# Antibody substitutions against the beta subunit of a C-deglycosylation enzyme

Our target was the C-deglycosylation enzyme beta subunit from Micrococcales.

Target sequence: MLASQIIEPGTLVATNDRVSVSVRMPWYRSLPLSSLTGIALSIDGVDVPRESITWKTTDGGSYLLDELAPRHDKWWFVLDSARIEGDLPDLPHGTEYEVHVHIGLHIPYLPVGEGFITIEEQDKKTMEMQMAL

Starting antibody Fv, with the heavy (H:) and light (L:) chains each numbered sequentially: VH: QVQLVQSGAEVKKPGSSVKVSCKASGYTSTYTLTHWVRQAPGQGLEWMGWIIPGYGIPQYNEKFKGRVTITADKSTSTAYMELSSLRSEDTAVYYCARDLLDVMYWGQGTTVTVSS VL: DIQMTQSPSSLSASVGDRVTITCKASQNVGFLLAWYQQKPGKAPKSLISSASNLNSGVPSRFSGSGSGTDFTLTISSLQPEDFATYFCQQDYSFRWTFGQGTKVEIK

Predicted starting complex, target first:
Amino acid sequence: MLASQIIEPGTLVATNDRVSVSVRMPWYRSLPLSSLTGIALSIDGVDVPRESITWKTTDGGSYLLDELAPRHDKWWFVLDSARIEGDLPDLPHGTEYEVHVHIGLHIPYLPVGEGFITIEEQDKKTMEMQMAL
Amino acid sequence: QVQLVQSGAEVKKPGSSVKVSCKASGYTSTYTLTHWVRQAPGQGLEWMGWIIPGYGIPQYNEKFKGRVTITADKSTSTAYMELSSLRSEDTAVYYCARDLLDVMYWGQGTTVTVSS
Amino acid sequence: DIQMTQSPSSLSASVGDRVTITCKASQNVGFLLAWYQQKPGKAPKSLISSASNLNSGVPSRFSGSGSGTDFTLTISSLQPEDFATYFCQQDYSFRWTFGQGTKVEIK
């Protein structure tokens, strides 16, 4: 499994009361966006509200988490980074922050019972926050 | 690196069966699909099916259902494709293939000749 | 199953020519289209993944474009080692289908 290499170092950015970080696919191949489940982001133990989280693809797409399930037509390619972005208006004072990411993946070709196998992965990394306007 | 090594060439009579092996080394995830593809002389590539070695559950091209059996032995990292009731039209090179990071790695191919 | 149709079936070209091969899918496959090169007696070699991503070790004269149903492989300046058969392949449905191939021959 590639779980410990989800968070791309040095990619934590804050802008306009939002925070974002780049993530890599924790699977050996590309999967559709409809495979994404269980997405969570926290900074120094402060949870980014789930309803504020957007998933951003390299082609300029931006999706709320509730918009992902029907997107069988859009893909997270294994060599592409994606960005997870959401609300964090009151940033803690400090030069380094602990980023914690959870990603769940429905694996559409691995059936179990009436559903599909879900792989849950997480990563934690400490890095500096880059501020942008 | 991923390497896929297949069993040697076979000459078979019509009506018999052939079983081709494919041994993987390097990256060996039990979740990686192992595909079987054939290519008749002068023809294109034809997908036969795949297996997930960790689950032992194959999927087949309907064209070959009833004649093809795909299996795996995870203790030896080896997948197998068996084609029964052979016909002259089954003369082809048979390949196994696996993907890693969307790049496909192919075995060297196994030539199967069906002649009377 | 998703049918893949290549054009042309064969072509003759000279060293230095720009070569363009097209591939059409019978339904939307997004960007999940690969291109392969195959020389006689050899297994296919991966050139391009995800429609446009050049695989490691593949010369930069190869490029891919397109999405959805229409895809193109381009060789900007044909070299002697590029005379081969080229196939497209979709991986959208987890049930592989291939184009019929395009044979590129020396003129």

Everything said here about structures and binding comes from computed predictions, not from measurements.

## Trial 1: H:L100R and L:D91Y

We began with H:L100R in CDR-H3 and L:D91Y in CDR-L3, a pair that ranked lower than the starting design. H:Leu100 had only grazed target Tyr28, while L:Asp91 had formed a salt bridge with target Arg29. The variant could not be placed reliably. Removing a negative charge beside an arginine and adding a positive one may both have hurt. The starting design remained the incumbent, our best so far.

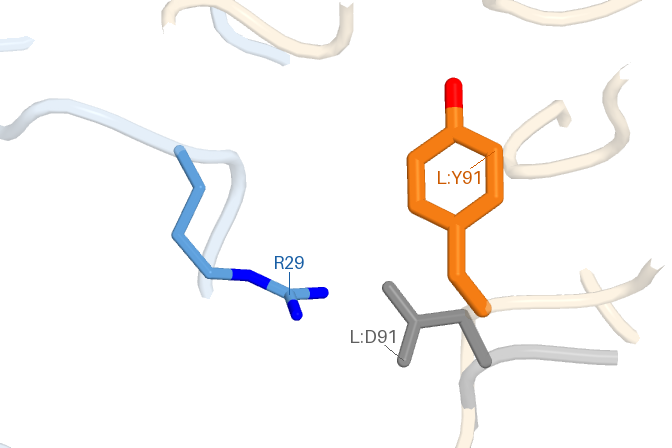
L:D91Y with target Arg29; in the close-ups, the old side chain is gray, the new one orange and target residues blue. Here and below, any dashes link polar atoms that lie close in one sampled model; the text counts only contacts that most of the models share.

## Trial 2: H:L33F and L:F31M

Next came H:L33F in CDR-H1 and L:F31M in CDR-L1, which together were expected to enhance affinity. H:Phe33 lay against target Tyr109, as the leucine had, while L:Met31 only brushed target Phe77, where the phenylalanine had packed. Elsewhere, H:Tyr55 gained a hydrogen bond to the backbone of target Pro111. That bond, or the ring beside Tyr109, may have helped, but neither substitution could be credited alone. Both entered the incumbent.

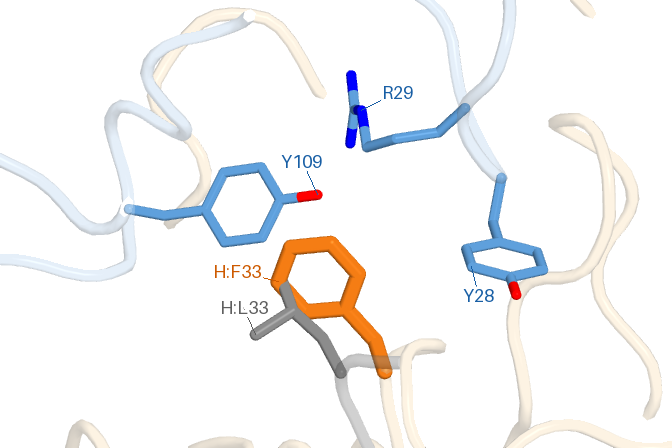
H:L33F with target Tyr28, Arg29 and Tyr109.

## Trial 3: H:S29F and H:Y55L

Combining H:S29F in CDR-H1 with H:Y55L in CDR-H2 was predicted to impair binding. H:Ser29 had rested against target Tyr28, but the phenylalanine found no lasting contact. H:Tyr55 had covered target Leu110, Pro111 and Ile117 and hydrogen-bonded to the Pro111 backbone; leucine kept only Leu110. H:Tyr31 also lost target Trp27. The added hydrophobic bulk seemed to offer nothing in return for these losses, and the incumbent stayed.

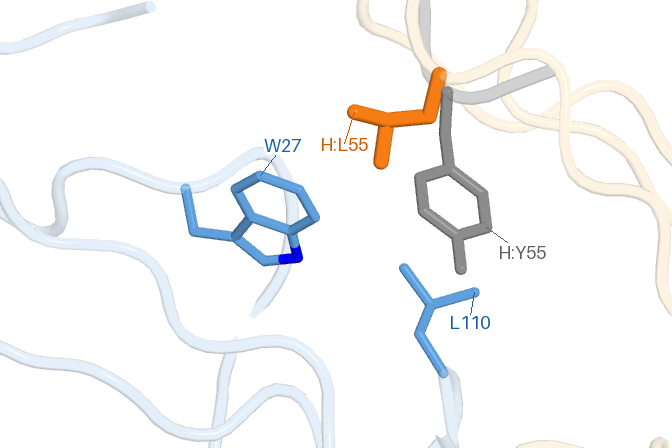
H:Y55L with target Trp27 and Leu110, the old binder superimposed on the new pose.

## Trial 4: H:D99L and H:L100V

The neighboring CDR-H3 substitutions H:D99L and H:L100V ranked far lower than the incumbent. H:Asp99 had made a salt bridge to target Arg29, and H:Leu100 had lightly touched target Tyr28. No dependable pose emerged for the variant. Leucine cannot balance an arginine's charge, making position 99 the likelier cause, although the two changes were not separated. Both were dropped.

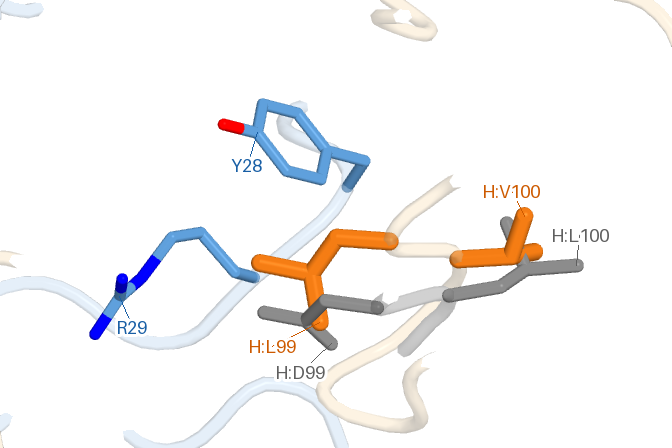
H:D99L and H:L100V with target Tyr28 and Arg29.

## Trial 5: H:D102S

On its own, H:D102S in CDR-H3 was expected to reduce affinity. The aspartate had hydrogen-bonded to both the backbone and side chain of target Ser30 and packed against target Val78. The shorter serine hardly reached either residue, and the salt bridge from H:Asp99 to target Arg29 disappeared too. This suggested that the carboxylate helped hold the whole loop in place. We kept H:Asp102.

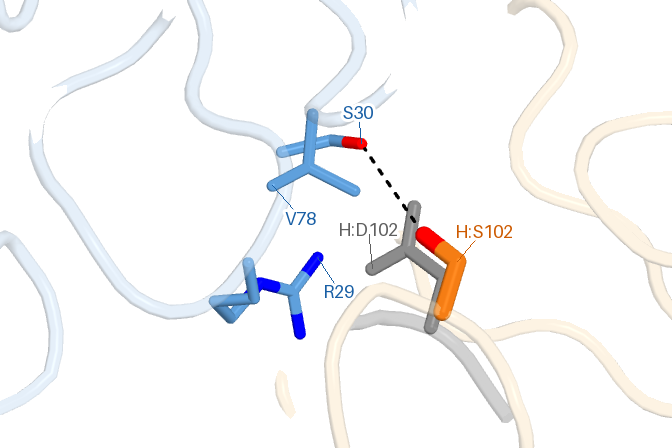
H:D102S with target Arg29, Ser30 and Val78.

## Trial 6: L:L32M

In CDR-L1, L:L32M was predicted to improve binding. Leucine and methionine both packed against target Trp75 and Phe77, so the contacts did not explain the gain. Methionine is unbranched and flexible, and its sulfur interacts well with aromatic rings, so a closer fit was one possibility. This variant became the incumbent.

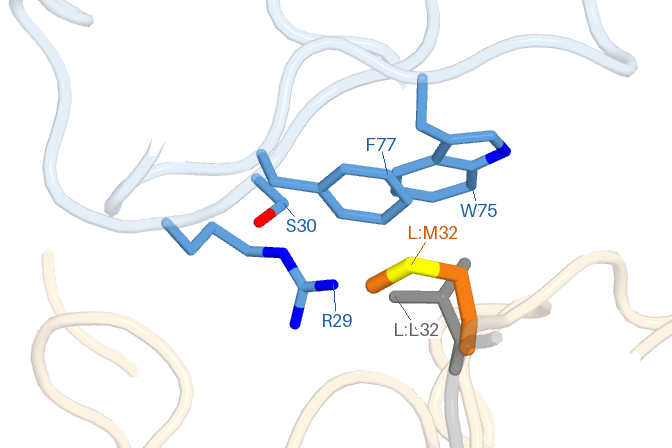
L:L32M with target Arg29, Ser30, Trp75 and Phe77.

## Trial 7: H:L101I

Back in CDR-H3, H:L101I ranked lower. Isoleucine preserved the leucine's backbone-to-backbone hydrogen bond with target Tyr28 and its packing against Tyr28 and Val78, and even reached target Leu79. However, H:Asp102 stopped packing against target Ser30. Branching closer to the backbone may have nudged the loop, costing more than the extra contact was worth. The leucine stayed.

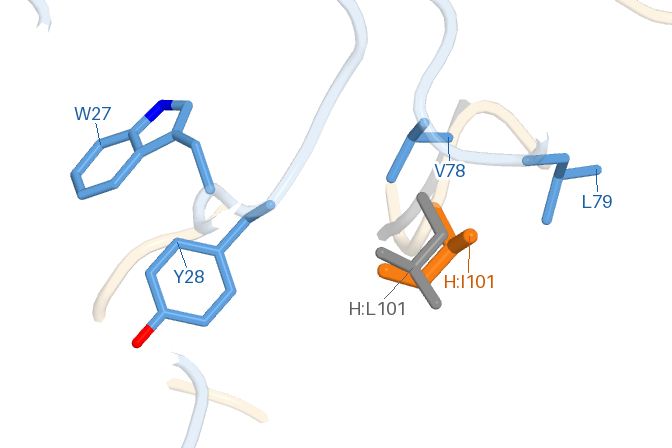
H:L101I with target Trp27, Tyr28, Val78 and Leu79.

## Trial 8: H:Y31V

The CDR-H1 substitution H:Y31V was expected to reduce affinity sharply. Tyrosine had lain against target Trp27 and Tyr28, whereas valine only skimmed Tyr28. H:Ser29 and H:Thr32 lost Tyr28, and H:Tyr55 lost its hydrogen bond to target Pro111. New contacts from H:Phe33 and H:Asp99 to Tyr28, and from L:Met32 to target Ser30, did not compensate. The broad ring probably helped seat CDR-H1, and it was retained.

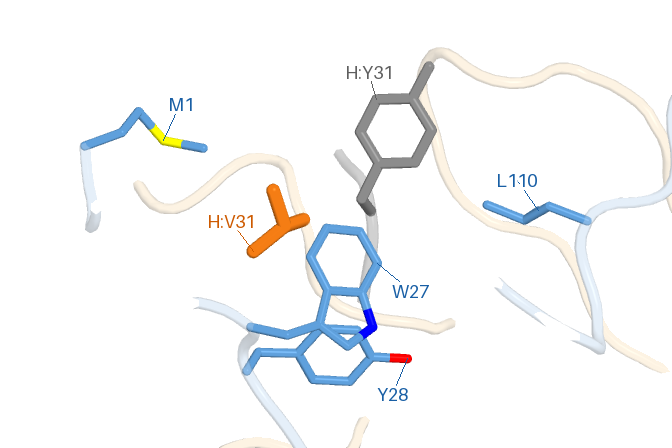
H:Y31V with target Met1, Trp27, Tyr28 and Leu110.

## Trial 9: H:Y55L

Tested alone, H:Y55L in CDR-H2 ranked far lower. Leucine still met target Leu110 and Ile117, but lost the tyrosine's packing and hydrogen bond at target Pro111. H:Trp50 also left target Tyr109, and L:Asp91 lost a backbone hydrogen bond with target Arg29. The site appeared to want a hydroxyl as well as hydrophobic surface. Why the drop exceeded that of trial 3, made on an earlier incumbent, was unclear. Tyrosine stayed.

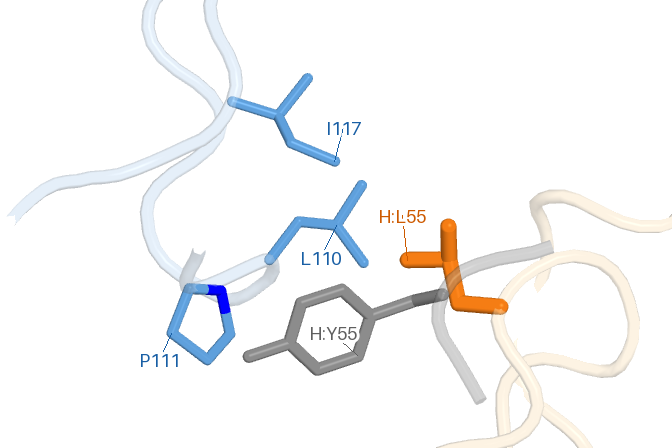
H:Y55L with target Leu110, Pro111 and Ile117.

## Trial 10: L:Y92H and L:F94M

Two CDR-L3 substitutions, L:Y92H and L:F94M, were together predicted to impair binding severely. L:Tyr92 had packed against target Trp75, while histidine made no persistent contact. L:Phe94 had touched target Arg29, Trp75, Pro108 and Tyr109; methionine kept only Arg29 and Tyr109. Also gone were the packing of H:Trp50 on Tyr109, that of L:Met32 on target Phe77, and L:Asp91's backbone hydrogen bond with Arg29. Uncovering Trp75 at both positions may have loosened the interface. Neither substitution was kept.

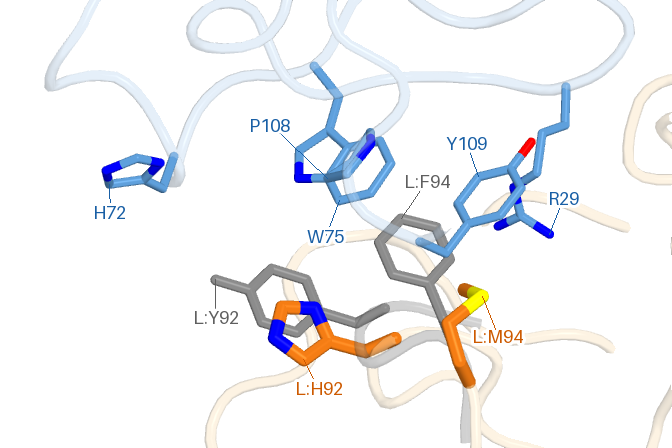
L:Y92H and L:F94M with target Arg29, His72, Trp75, Pro108 and Tyr109.

## Trial 11: L:F94D

At the second of those CDR-L3 positions, L:F94D ranked far below the incumbent. The phenylalanine had nestled among target Arg29, Trp75, Pro108 and Tyr109; with aspartate, the pose became too uncertain to read. An acid might seem a natural partner for Arg29, but this largely nonpolar pocket probably needed filling, and burying a charge is costly. L:Phe94 remained.

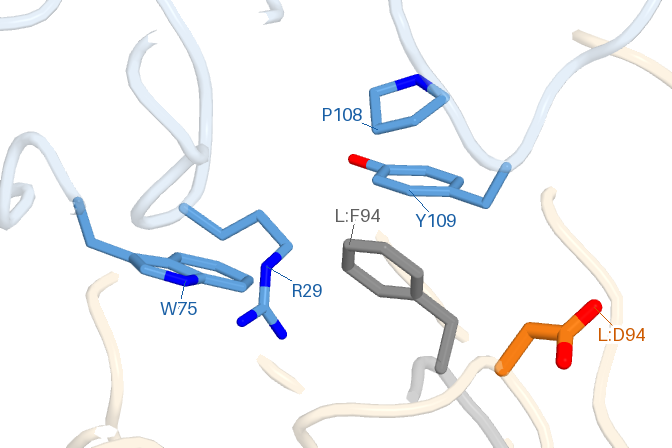
L:F94D with target Arg29, Trp75, Pro108 and Tyr109, the variant superimposed on the earlier design's pose.

## Trial 12: H:W50F and H:L100T

Pairing H:W50F in CDR-H2 with H:L100T in CDR-H3 was expected to reduce affinity greatly. H:Trp50 had packed against target Tyr109, and H:Leu100 had made only glancing contact with target Tyr28. The variant had no trustworthy pose. Both replacements were smaller and may have left the loops less well supported, though their shares could not be told apart. The incumbent was unchanged.

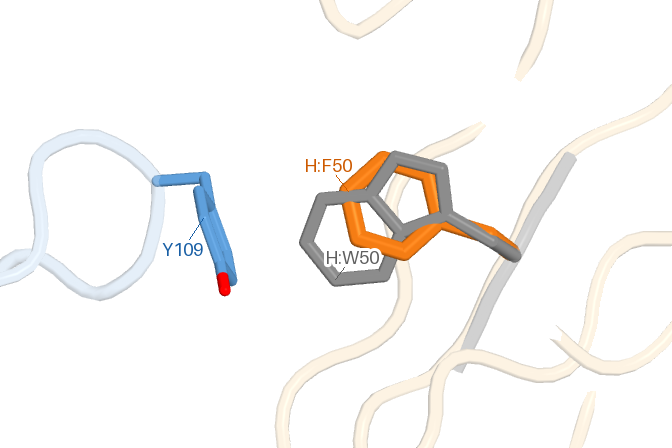
H:W50F with target Tyr109, the variant superimposed on the earlier design's pose.

## Trial 13: H:W50M

A single CDR-H2 substitution, H:W50M, was predicted to impair binding substantially. Methionine scarcely met target Tyr109, where tryptophan had packed. H:Phe33 and H:Asp99 gained target Tyr28, and H:Gln59 gained target Pro111. Meanwhile, H:Ser29 lost Tyr28, H:Tyr55 lost its hydrogen bond to Pro111, and H:Asp102 lost packing on target Ser30. Such widespread change suggested that the large indole supported the shape of the binding surface. We kept it.

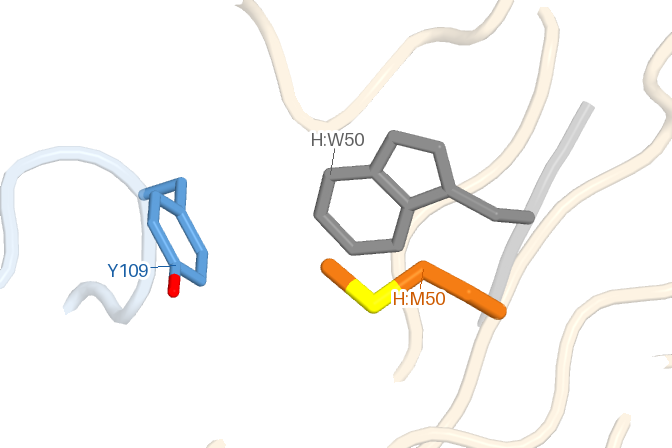
H:W50M with target Tyr109.

## Trial 14: H:S29P and L:N53R

H:S29P in CDR-H1, together with L:N53R in CDR-L2, ranked higher. Proline kept the serine's packing against target Tyr28 but gave up its hydrogen bond there. L:Asn53 had made no stable contact, whereas arginine packed against target Leu79 and formed a salt bridge with target Asp80. H:Phe33 gained target Arg29, and H:Trp50 lost target Tyr109. The new charge pair was a plausible benefit, as was a stiffer CDR-H1, but neither was isolated. Both substitutions joined the incumbent.

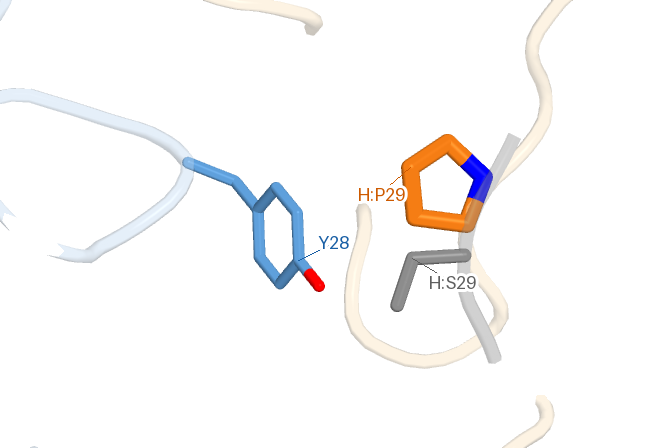
H:S29P with target Tyr28.

## Trial 15: H:D99V and L:M31F

H:D99V in CDR-H3 and the CDR-L1 reversion L:M31F were jointly expected to reduce affinity markedly. Valine exchanged the aspartate's salt bridge to target Arg29 for packing against target Tyr28. L:Phe31 touched target Trp75 and Phe77, where methionine had met only Phe77. The pose shifted: H:Phe33 gained Tyr28 and L:Met32 gained target Ser30, but H:Pro29 lost Tyr28 and H:Tyr31 lost both Tyr28 and target Leu110. The added packing apparently could not replace the charge pair, and the incumbent stood.

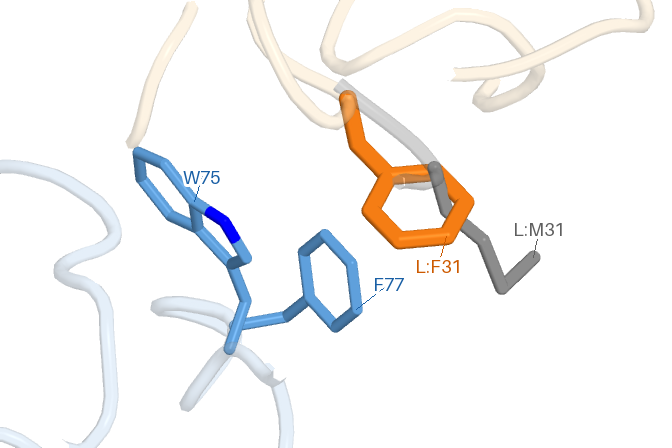
L:M31F with target Trp75 and Phe77.

## Trial 16: H:D99V

By itself, H:D99V in CDR-H3 ranked far lower. Again valine packed against target Tyr28, and the salt bridge to target Arg29 was gone. H:Trp50 regained target Tyr109 and L:Met32 reached target Ser30, but H:Pro29 and H:Thr32 lost Tyr28, and H:Tyr31 lost target Leu110. This substitution alone was thus enough for a large drop, supporting the inference from trials 4 and 15 that Arg29 needed an acid here. H:Asp99 stayed.

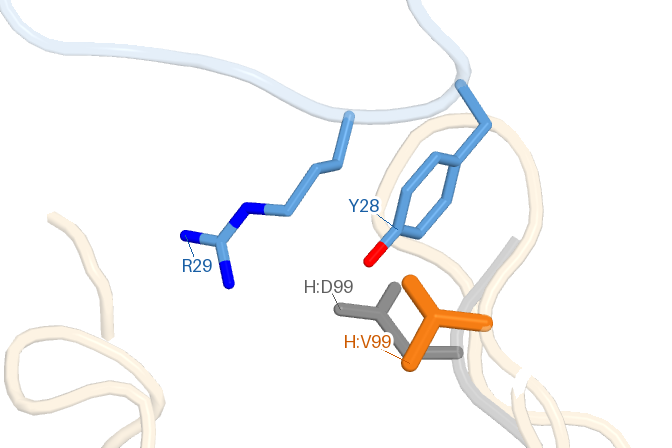
H:D99V with target Tyr28 and Arg29.

## The resulting design and what the target wants

The best design was the incumbent from trial 14, carrying H:S29P, H:L33F, L:F31M, L:L32M and L:N53R. It ranked far higher than the start, and its interface was predicted with confidence.

Final sequence: VH: QVQLVQSGAEVKKPGSSVKVSCKASGYTPTYTFTHWVRQAPGQGLEWMGWIIPGYGIPQYNEKFKGRVTITADKSTSTAYMELSSLRSEDTAVYYCARDLLDVMYWGQGTTVTVSS VL: DIQMTQSPSSLSASVGDRVTITCKASQNVGMMLAWYQQKPGKAPKSLISSASRLNSGVPSRFSGSGSGTDFTLTISSLQPEDFATYFCQQDYSFRWTFGQGTKVEIK

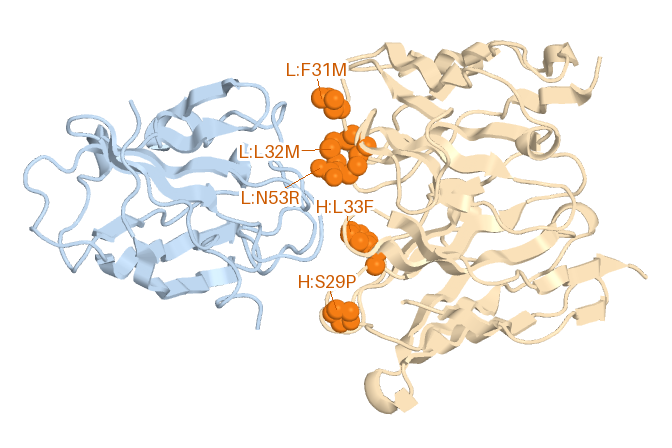
The whole final complex, with the target in pale blue, the binder in pale orange and side chains that differ from the start as orange spheres.

So what did the predictions favor on this site made of loops? First, they favored matched polar partners: H:Asp99 and L:Asp91 at target Arg29, and H:Asp102 at target Ser30. L:Arg53 added a salt bridge to target Asp80, although its benefit was seen only alongside H:Pro29.

Second, they favored large aromatic side chains around that polar center. H:Tyr31 covered target Trp27 and Tyr28, H:Tyr55 packed and hydrogen-bonded at target Pro111, and L:Phe94 filled the pocket by target Trp75, Pro108 and Tyr109. L:Tyr92 and H:Phe33 contributed further rings, though neither was tested alone. H:Trp50 appeared to matter too, even though its contact with Tyr109 was absent from the final model.

Third, shape counted among the nonaromatic hydrophobic residues. Methionine was preferred to leucine at L:32, against target Trp75 and Phe77, and leucine to isoleucine at H:101, against target Tyr28 and Val78.

The predictions argued against removing the acids, shrinking the aromatic anchors or putting a charge at L:94. Every variant that replaced H:Leu100 also ranked lower, but always with a second substitution, so its role remained open. Above all, extra hydrophobic contacts did not make up for leaving target Arg29 without H:Asp99.